Target, a TerB family tellurite resistance protein from Cytophagales: MSQPLSQIDKNEFDHVKQAYYNIYAFVKSDYEGNNAFKACIDKWGEQLNIPDEALTERESISFKIPENKLASLEEIYDIVYMIYLDGVIEDVELSLTIKFAEKLGFEKHVVGDLLKAIVTAPYDGIPKEEVRNELTSYLKQILE

Starting design, a 71-residue minibinder: GFQEFRERAEAYARENGLSDDFIRLALVAYAMLVLGFTEDEAREYARRAFPGVSERDIERAIRLARDFLRQ

Modelled complex:
Amino acid sequence: MSQPLSQIDKNEFDHVKQAYYNIYAFVKSDYEGNNAFKACIDKWGEQLNIPDEALTERESISFKIPENKLASLEEIYDIVYMIYLDGVIEDVELSLTIKFAEKLGFEKHVVGDLLKAIVTAPYDGIPKEEVRNELTSYLKQILE
Amino acid sequence: GFQEFRERAEAYARENGLSDDFIRLALVAYAMLVLGFTEDEAREYARRAFPGVSERDIERAIRLARDFLRQ
């Protein structure tokens, strides 16, 4: 069951917007000309209701690797939240998310576990906030 | 894409009396192959992540994903 955007707490929404700007910049930097990734980014921006003035400013934002692996994990989960916005997982969303995770320095075995969590949680009916908590707890354990 | 494969995997499991774990495994295998993991990498991950699924059923899931992607 999907959760409406208006039910997300303000701090979580601000984090999601920051992650959106960063992955937008990543695609512009590393995948300029990839129309599928661009369409995915545009879809997420529309679903997040990014204001017109912020759309203009996102073009000036440079891609940044977060301070540490925990911050990087938080960004990845914010991207996973965007995948779940319309309740439909698409191949391009999986590809972009995993390319982003690899750029942030996550190892291949962690990527496999991220993929498993992403594709099986909707099948199991796990609420998206619960997926975030489980992923965060899991990766905190293996990163510390 | 992924949603069409999920429907295919569910139908396959229903026709062959296979478990929900088979379906979960097939979804993971599909995603790994889409992302360029080799079948050997998917097989090794599946053994670790789905210890209750037989080697035969792991191979069936990987084959299902591969055949779907080659359509």

The site comprised the target's G87–I89 loop and helical residues from D91 to D124. The binder met it through its first three helices and adjoining loops; residues numbered above 71 always belong to the target. All structures and binding outcomes described here were computed, not measured.

## Variant 1

L27I with M32Q, both in binder helix 2, was predicted to be advantageous. The leucine had rested against target Y123, whereas the β-branched isoleucine met V119 and T120, perhaps a better nonpolar fit. Position 32 only grazed L115 before and after. Both mutations were carried forward.

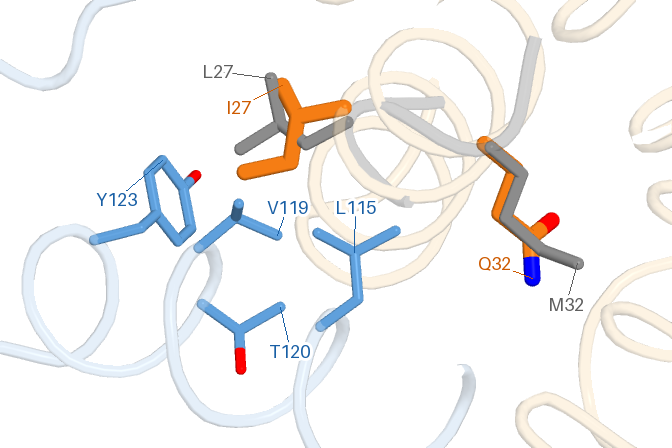
L27I and M32Q near target L115, V119, T120 and Y123, with old side chains gray, new ones orange and target residues blue. The close-ups each come from a single predicted structure, whose polar contacts are dashed; only those that persist from model to model count as bonds in the text.

## Variant 2

Combining R6S in helix 1 with R24A in helix 2 was expected to give a far weaker binder. No reliable complex was modelled. Both arginines had lain against target Y123, and R24 had also touched T120 and formed a salt bridge with D124. Short, neutral replacements probably could not supply that reach or charge.

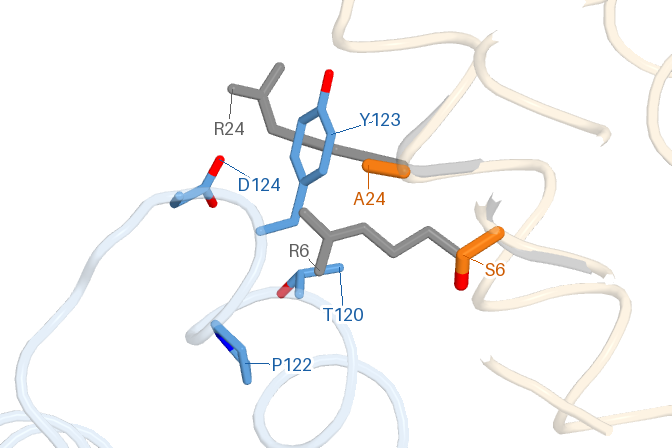
R6S and R24A overlaid on the earlier pose, near target T120, Y123 and D124.

## Variant 3

The R24Q and L35T variant was predicted to bind much more weakly. Its placement was uncertain. Glutamine lacked the charge to pair with target D124, while threonine shortened a loop residue that had contacted S95, I98 and L115. The two effects could not be separated.

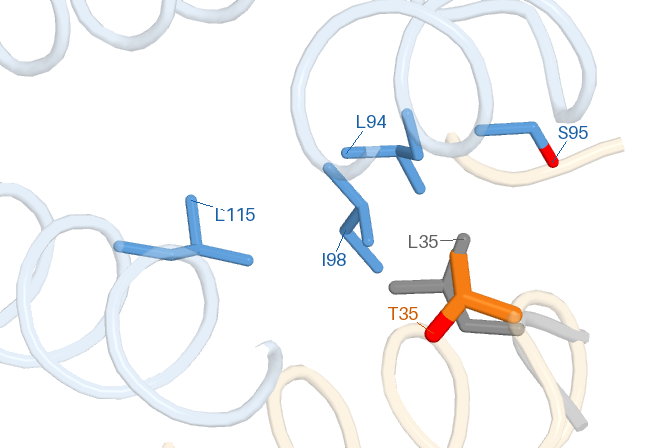
L35T beside target L94, S95, I98 and L115.

## Variant 4

A31M in helix 2 and A49E in helix 3 were predicted to be highly damaging together. Methionine reached target V119 as well as L115, and glutamate added a salt bridge to K116. Despite these and other gains, binder R6 and E10 lost contact with Y123, and D20 lost its hydrogen bond to it. The larger residues may have levered the binder away from that tyrosine.

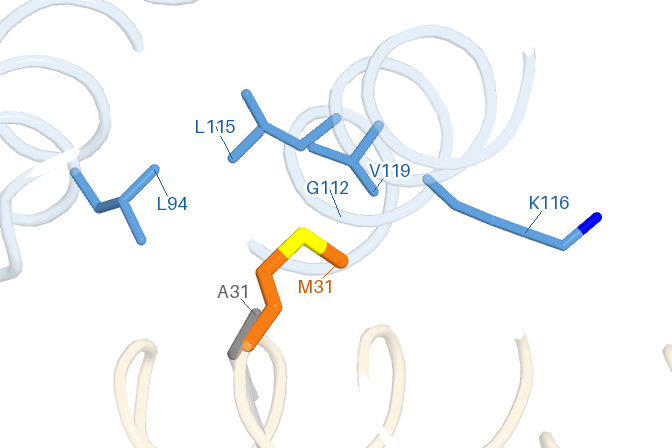
A31M among target L94, G112, L115, K116 and V119.

## Variant 5

With I23V, I27K and V34K, all in helix 2, the design was expected to be a much weaker binder. It had no dependable pose. I23 had touched target Y123, I27 had met V119 and T120, and V34 had adjoined D91. Burying a lysine charge against V119 was a plausible cost, although no mutation was isolated.

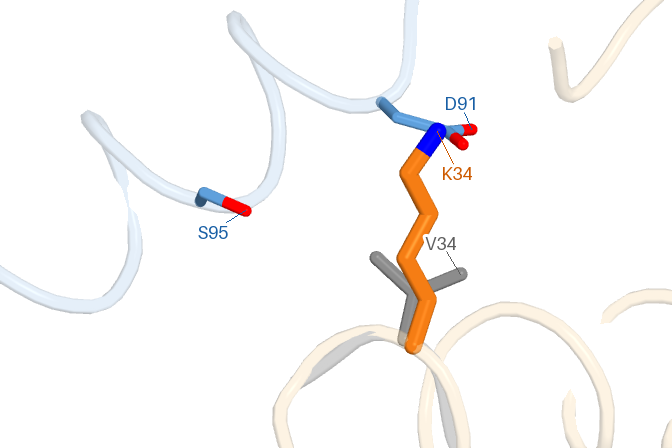
V34K superimposed on the earlier pose, beside target D91 and S95.

## Variant 6

A31G plus L35Q was predicted to be tolerated, with little change in binding. Glycine barely reached target L115, which alanine had contacted, and glutamine retained only I98 of the leucine's partners. Binder E41 gained packing against K108. A hydrophobic residue thus appeared unnecessary at 35, but neither mutation was kept.

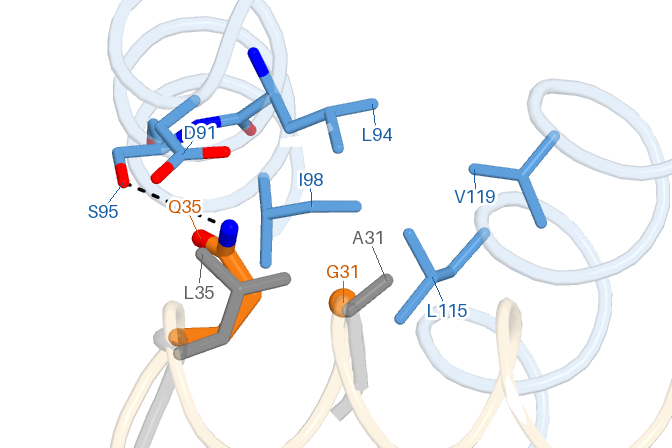
A31G and L35Q near target D91, L94, S95, I98, L115 and V119.

## Variant 7

Binding was predicted to be far weaker after Y45K and R48Y in helix 3. No convincing complex emerged. Y45 had covered target G112 and K116 and hydrogen-bonded to D113, which R48 only brushed. Replacing the ring with a positive charge near K116 may have been unfavorable.

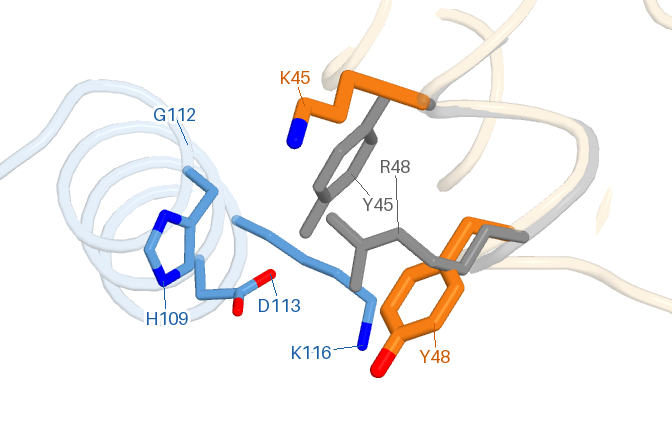
Y45K and R48Y laid onto the earlier pose, near target H109, G112, D113 and K116.

## Variant 8

F2Y in helix 1, together with L35Y and Y45F, was predicted to be severely damaging. The pose shifted. Y2 left target I89 and D91, gaining Y84 and a hydrogen bond to the V119 backbone, while Y35 reached V80, I83, I89 and L94. F45 kept its packing but lacked the hydroxyl that had bonded to D113. Binder Y30 also lost D91, and E41 its salt bridge to K108, suggesting that the new packing displaced useful polar contacts.

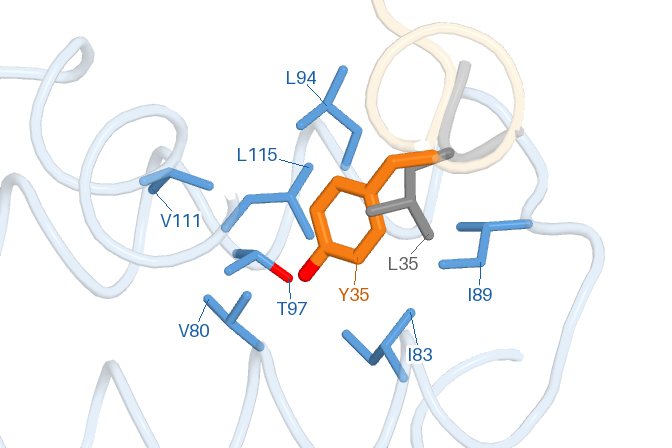
L35Y among target V80, I83, I89, L94 and L115, with the old binder laid onto the new pose.

## Variant 9

The combination of E10R, R24E and L35Y was expected to be a far weaker binder. It could not be placed reliably. E10, in helix 1, had touched target Y123, and L35 again became bulkier. The charge reversal at 24 probably turned attraction to D124 into repulsion.

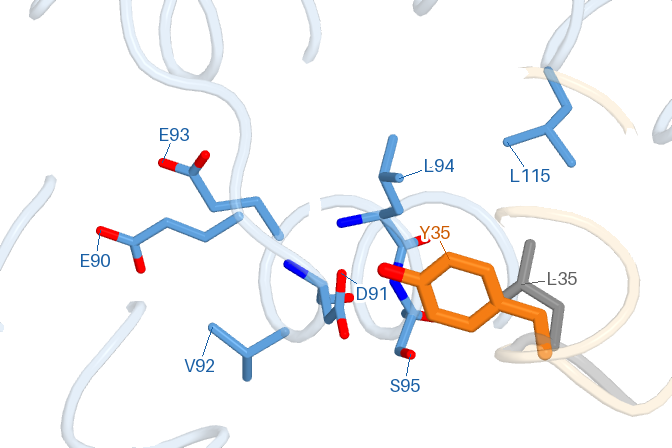
L35Y overlaid on the earlier pose, near target D91, L94, S95 and L115.

## Variant 10

I23V, Q32M and A65V were predicted to weaken binding greatly. Position 23 lost target Y123, position 32 lost its marginal contact with L115, and binder A31 also left L115. Position 65, in helix 4, had no consistent target contact as either residue. Why such modest mutations cost so much was unclear.

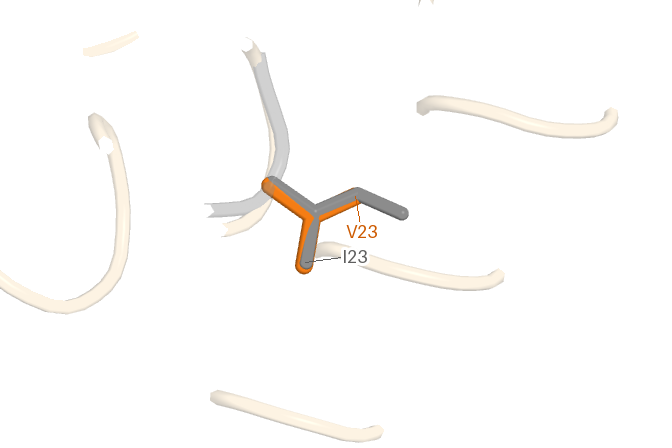
I23V with the old binder laid onto the new pose and no target residue near enough to draw.

## Variant 11

Pairing E10I with I23V produced a design predicted to bind more tightly. Both positions still contacted target Y123, and binder Q3 picked up contact with V88. Nonpolar isoleucine may have suited the aromatic ring better than glutamate, and valine at 23 could evidently maintain its contact in this setting. This became the best design so far.

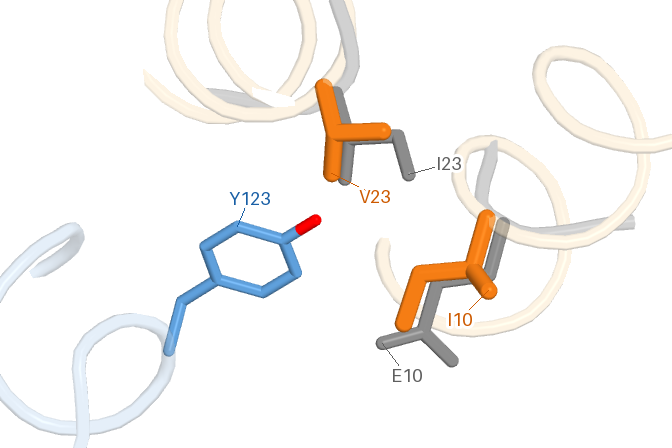
E10I and I23V beside target Y123.

## Variant 12

F2A, D20N and E41R were jointly predicted to be very damaging. The model gave no trustworthy pose. Alanine removed the ring that had met target I89, L94 and V119. In helix 2, asparagine may have accepted the hydrogen bond from Y123 less well than aspartate, and in helix 3, arginine put a like charge where E41 had paired with K108.

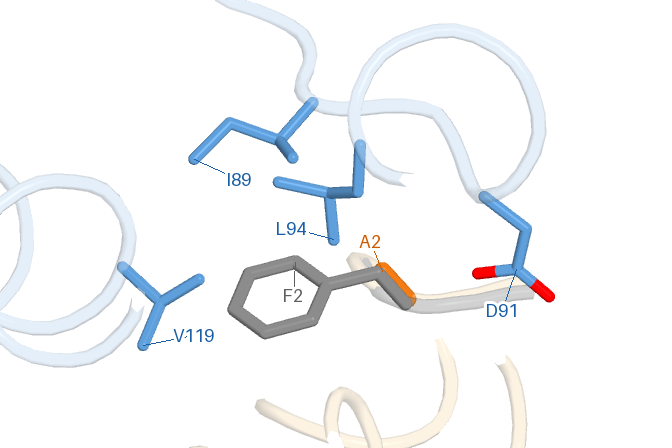
F2A superimposed on the earlier pose, near target I89, D91, L94 and V119.

## Variant 13

A much weaker binder was expected from I10W with I27V. The binding mode was unresolved. Tryptophan may have crowded target Y123, where I10 had fitted, while valine may have been too short to maintain the contacts of I27 with V119 and T120.

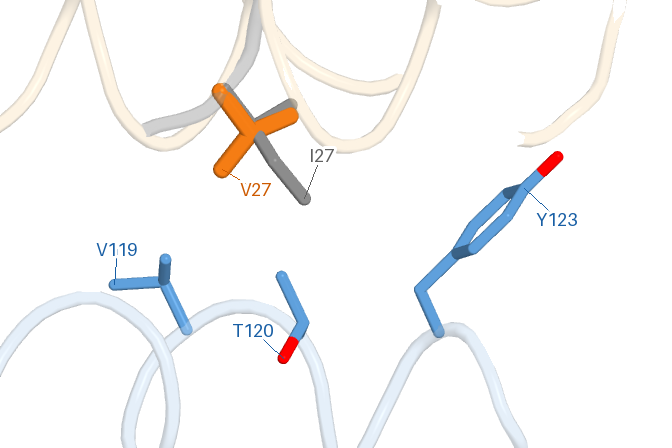
I27V laid onto the earlier pose, near target V119, T120 and Y123.

## Variant 14

The Q32H, L35N and A65V variant was expected to be a stronger binder. Where glutamine had scarcely reached target L115, histidine packed against L115 and G112 and hydrogen-bonded to the G112 backbone. N35 kept only L115, and V65 made no steady contact. Binder G36 gained a backbone hydrogen bond to K108 and F37 met G112, while F2 lost L94, I27 lost T120 and V34 lost D91. A closer fit around G112 may have outweighed those losses. All three mutations entered the best design so far.

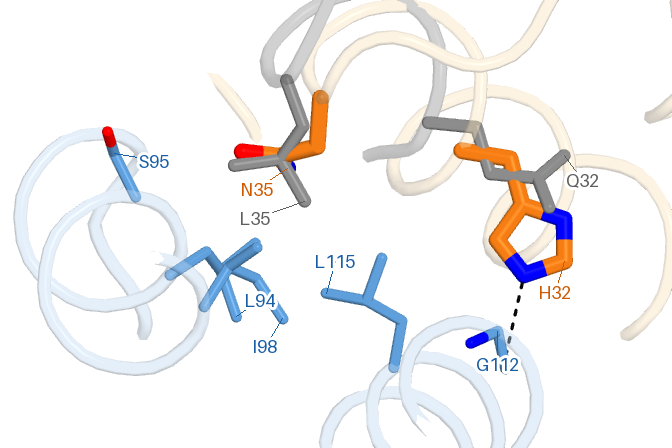
Q32H and L35N near target L94, S95, I98, G112 and L115.

## Variant 15

With F2L, V28A and F50L, binding was predicted to be much weaker. No pose was well supported. F2 had contacted target I89 and V119, V28 in helix 2 had lain against K116, and the loop residue F50 had skimmed that lysine. Shrinking all three probably reduced packing at the interface or within the binder.

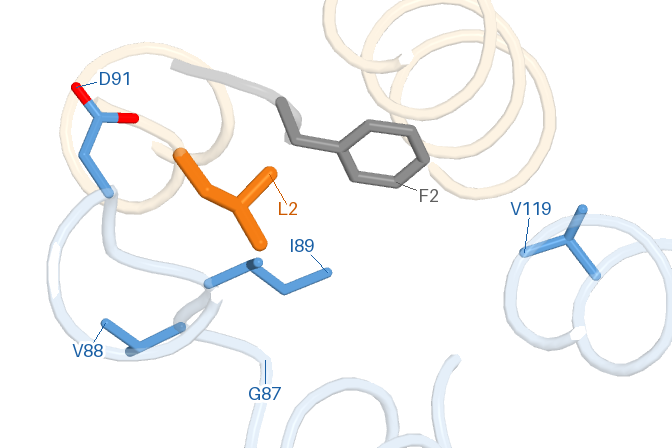
F2L beside target G87, V88, I89, D91 and V119.

## Variant 16

F2Y, D20E and Y45S were predicted to be strongly damaging as a set. The complex was poorly defined. Tyrosine added a polar hydroxyl to the ring beside target I89 and V119, and the longer glutamate may have misaligned the hydrogen bond to Y123. Serine was probably too small to cover G112, D113 and K116 as Y45 had.

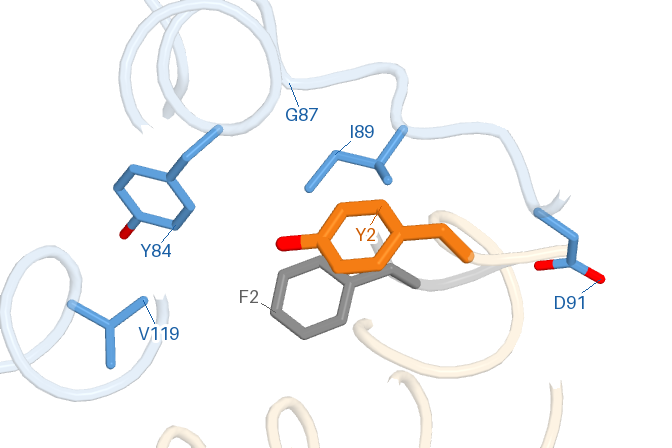
F2Y near target Y84, G87, I89, D91 and V119.

## Variant 17

The design carrying A31F and A49I was predicted to bind far more weakly. It found no credible placement. A31 had sat against target L115 and V119, and A49 against K116. As in variant 4, both alanines were enlarged, suggesting that at least one had little room to spare.

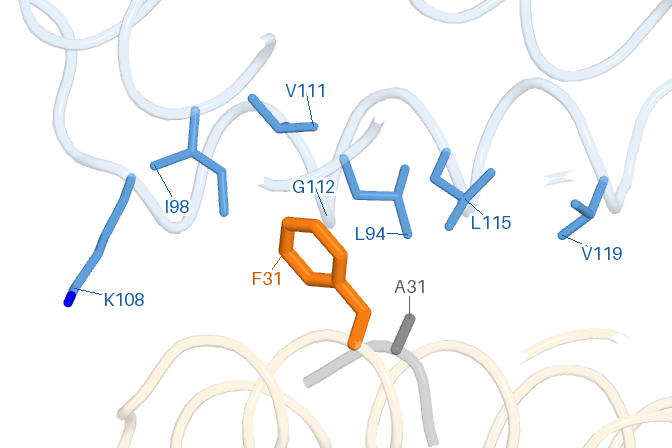
A31F among target I98, V111, G112, L115 and V119.

## Variant 18

H32A with Y45H was predicted to be tolerated, leaving binding about the same. Alanine gave up target G112 and barely met L115. H45 lost K116 but kept the hydrogen bond to D113 and bonded to the G112 and D113 backbone. Those bonds, with gains including binder R48 bonding to the H109 backbone, may have compensated. Neither mutation was retained.

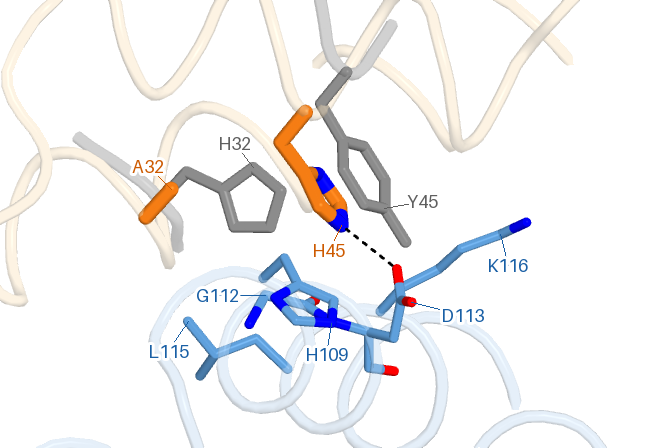
H32A and Y45H near target H109, G112, D113, L115 and K116.

## Final design and target preferences

The best design overall was variant 14: GFQEFRERAIAYARENGLSDDFVRLAIVAYAHLVNGFTEDEAREYARRAFPGVSERDIERAIRLVRDFLRQ

It differed from the start by E10I, I23V, L27I, M32H, L35N and A65V. It was predicted to bind much more tightly, and its interface was modelled with confidence.

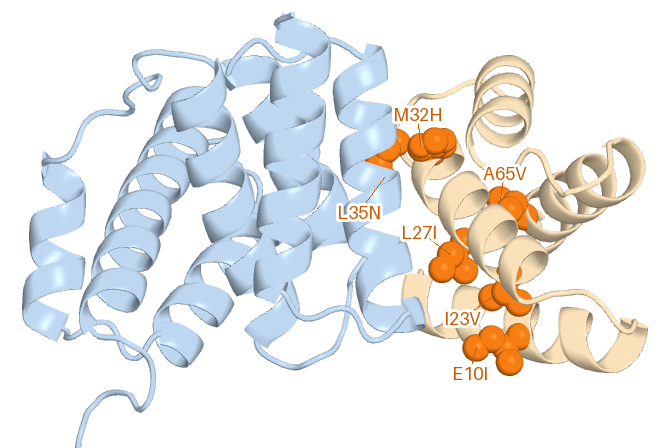
The final complex, with the target pale blue, the binder pale orange and side chains that differ from the start as orange spheres.

Because mutations came in groups, preferences at single positions remained inferences. The predictions favored nonpolar binder residues against the target's hydrophobic surface: F2 at I89 and V119, I27 at V119, and I10 and V23 at Y123. Polar support came from binder D20 bonding to Y123 and Y30 to D91, and from salt bridges of R24 with D124 and E41 with K108.

Around target G112 and D113, the predictions favored a ring able to hydrogen-bond, tyrosine or histidine at binder position 45, with H32 adding a bond to the G112 backbone. Small residues suited positions 31 and 49, and position 35 accepted a polar amide. The predictions argued against replacing F2 or R24, enlarging both alanines, placing bulky aromatics at 10 or 35, and introducing charges that would be buried or face a like charge.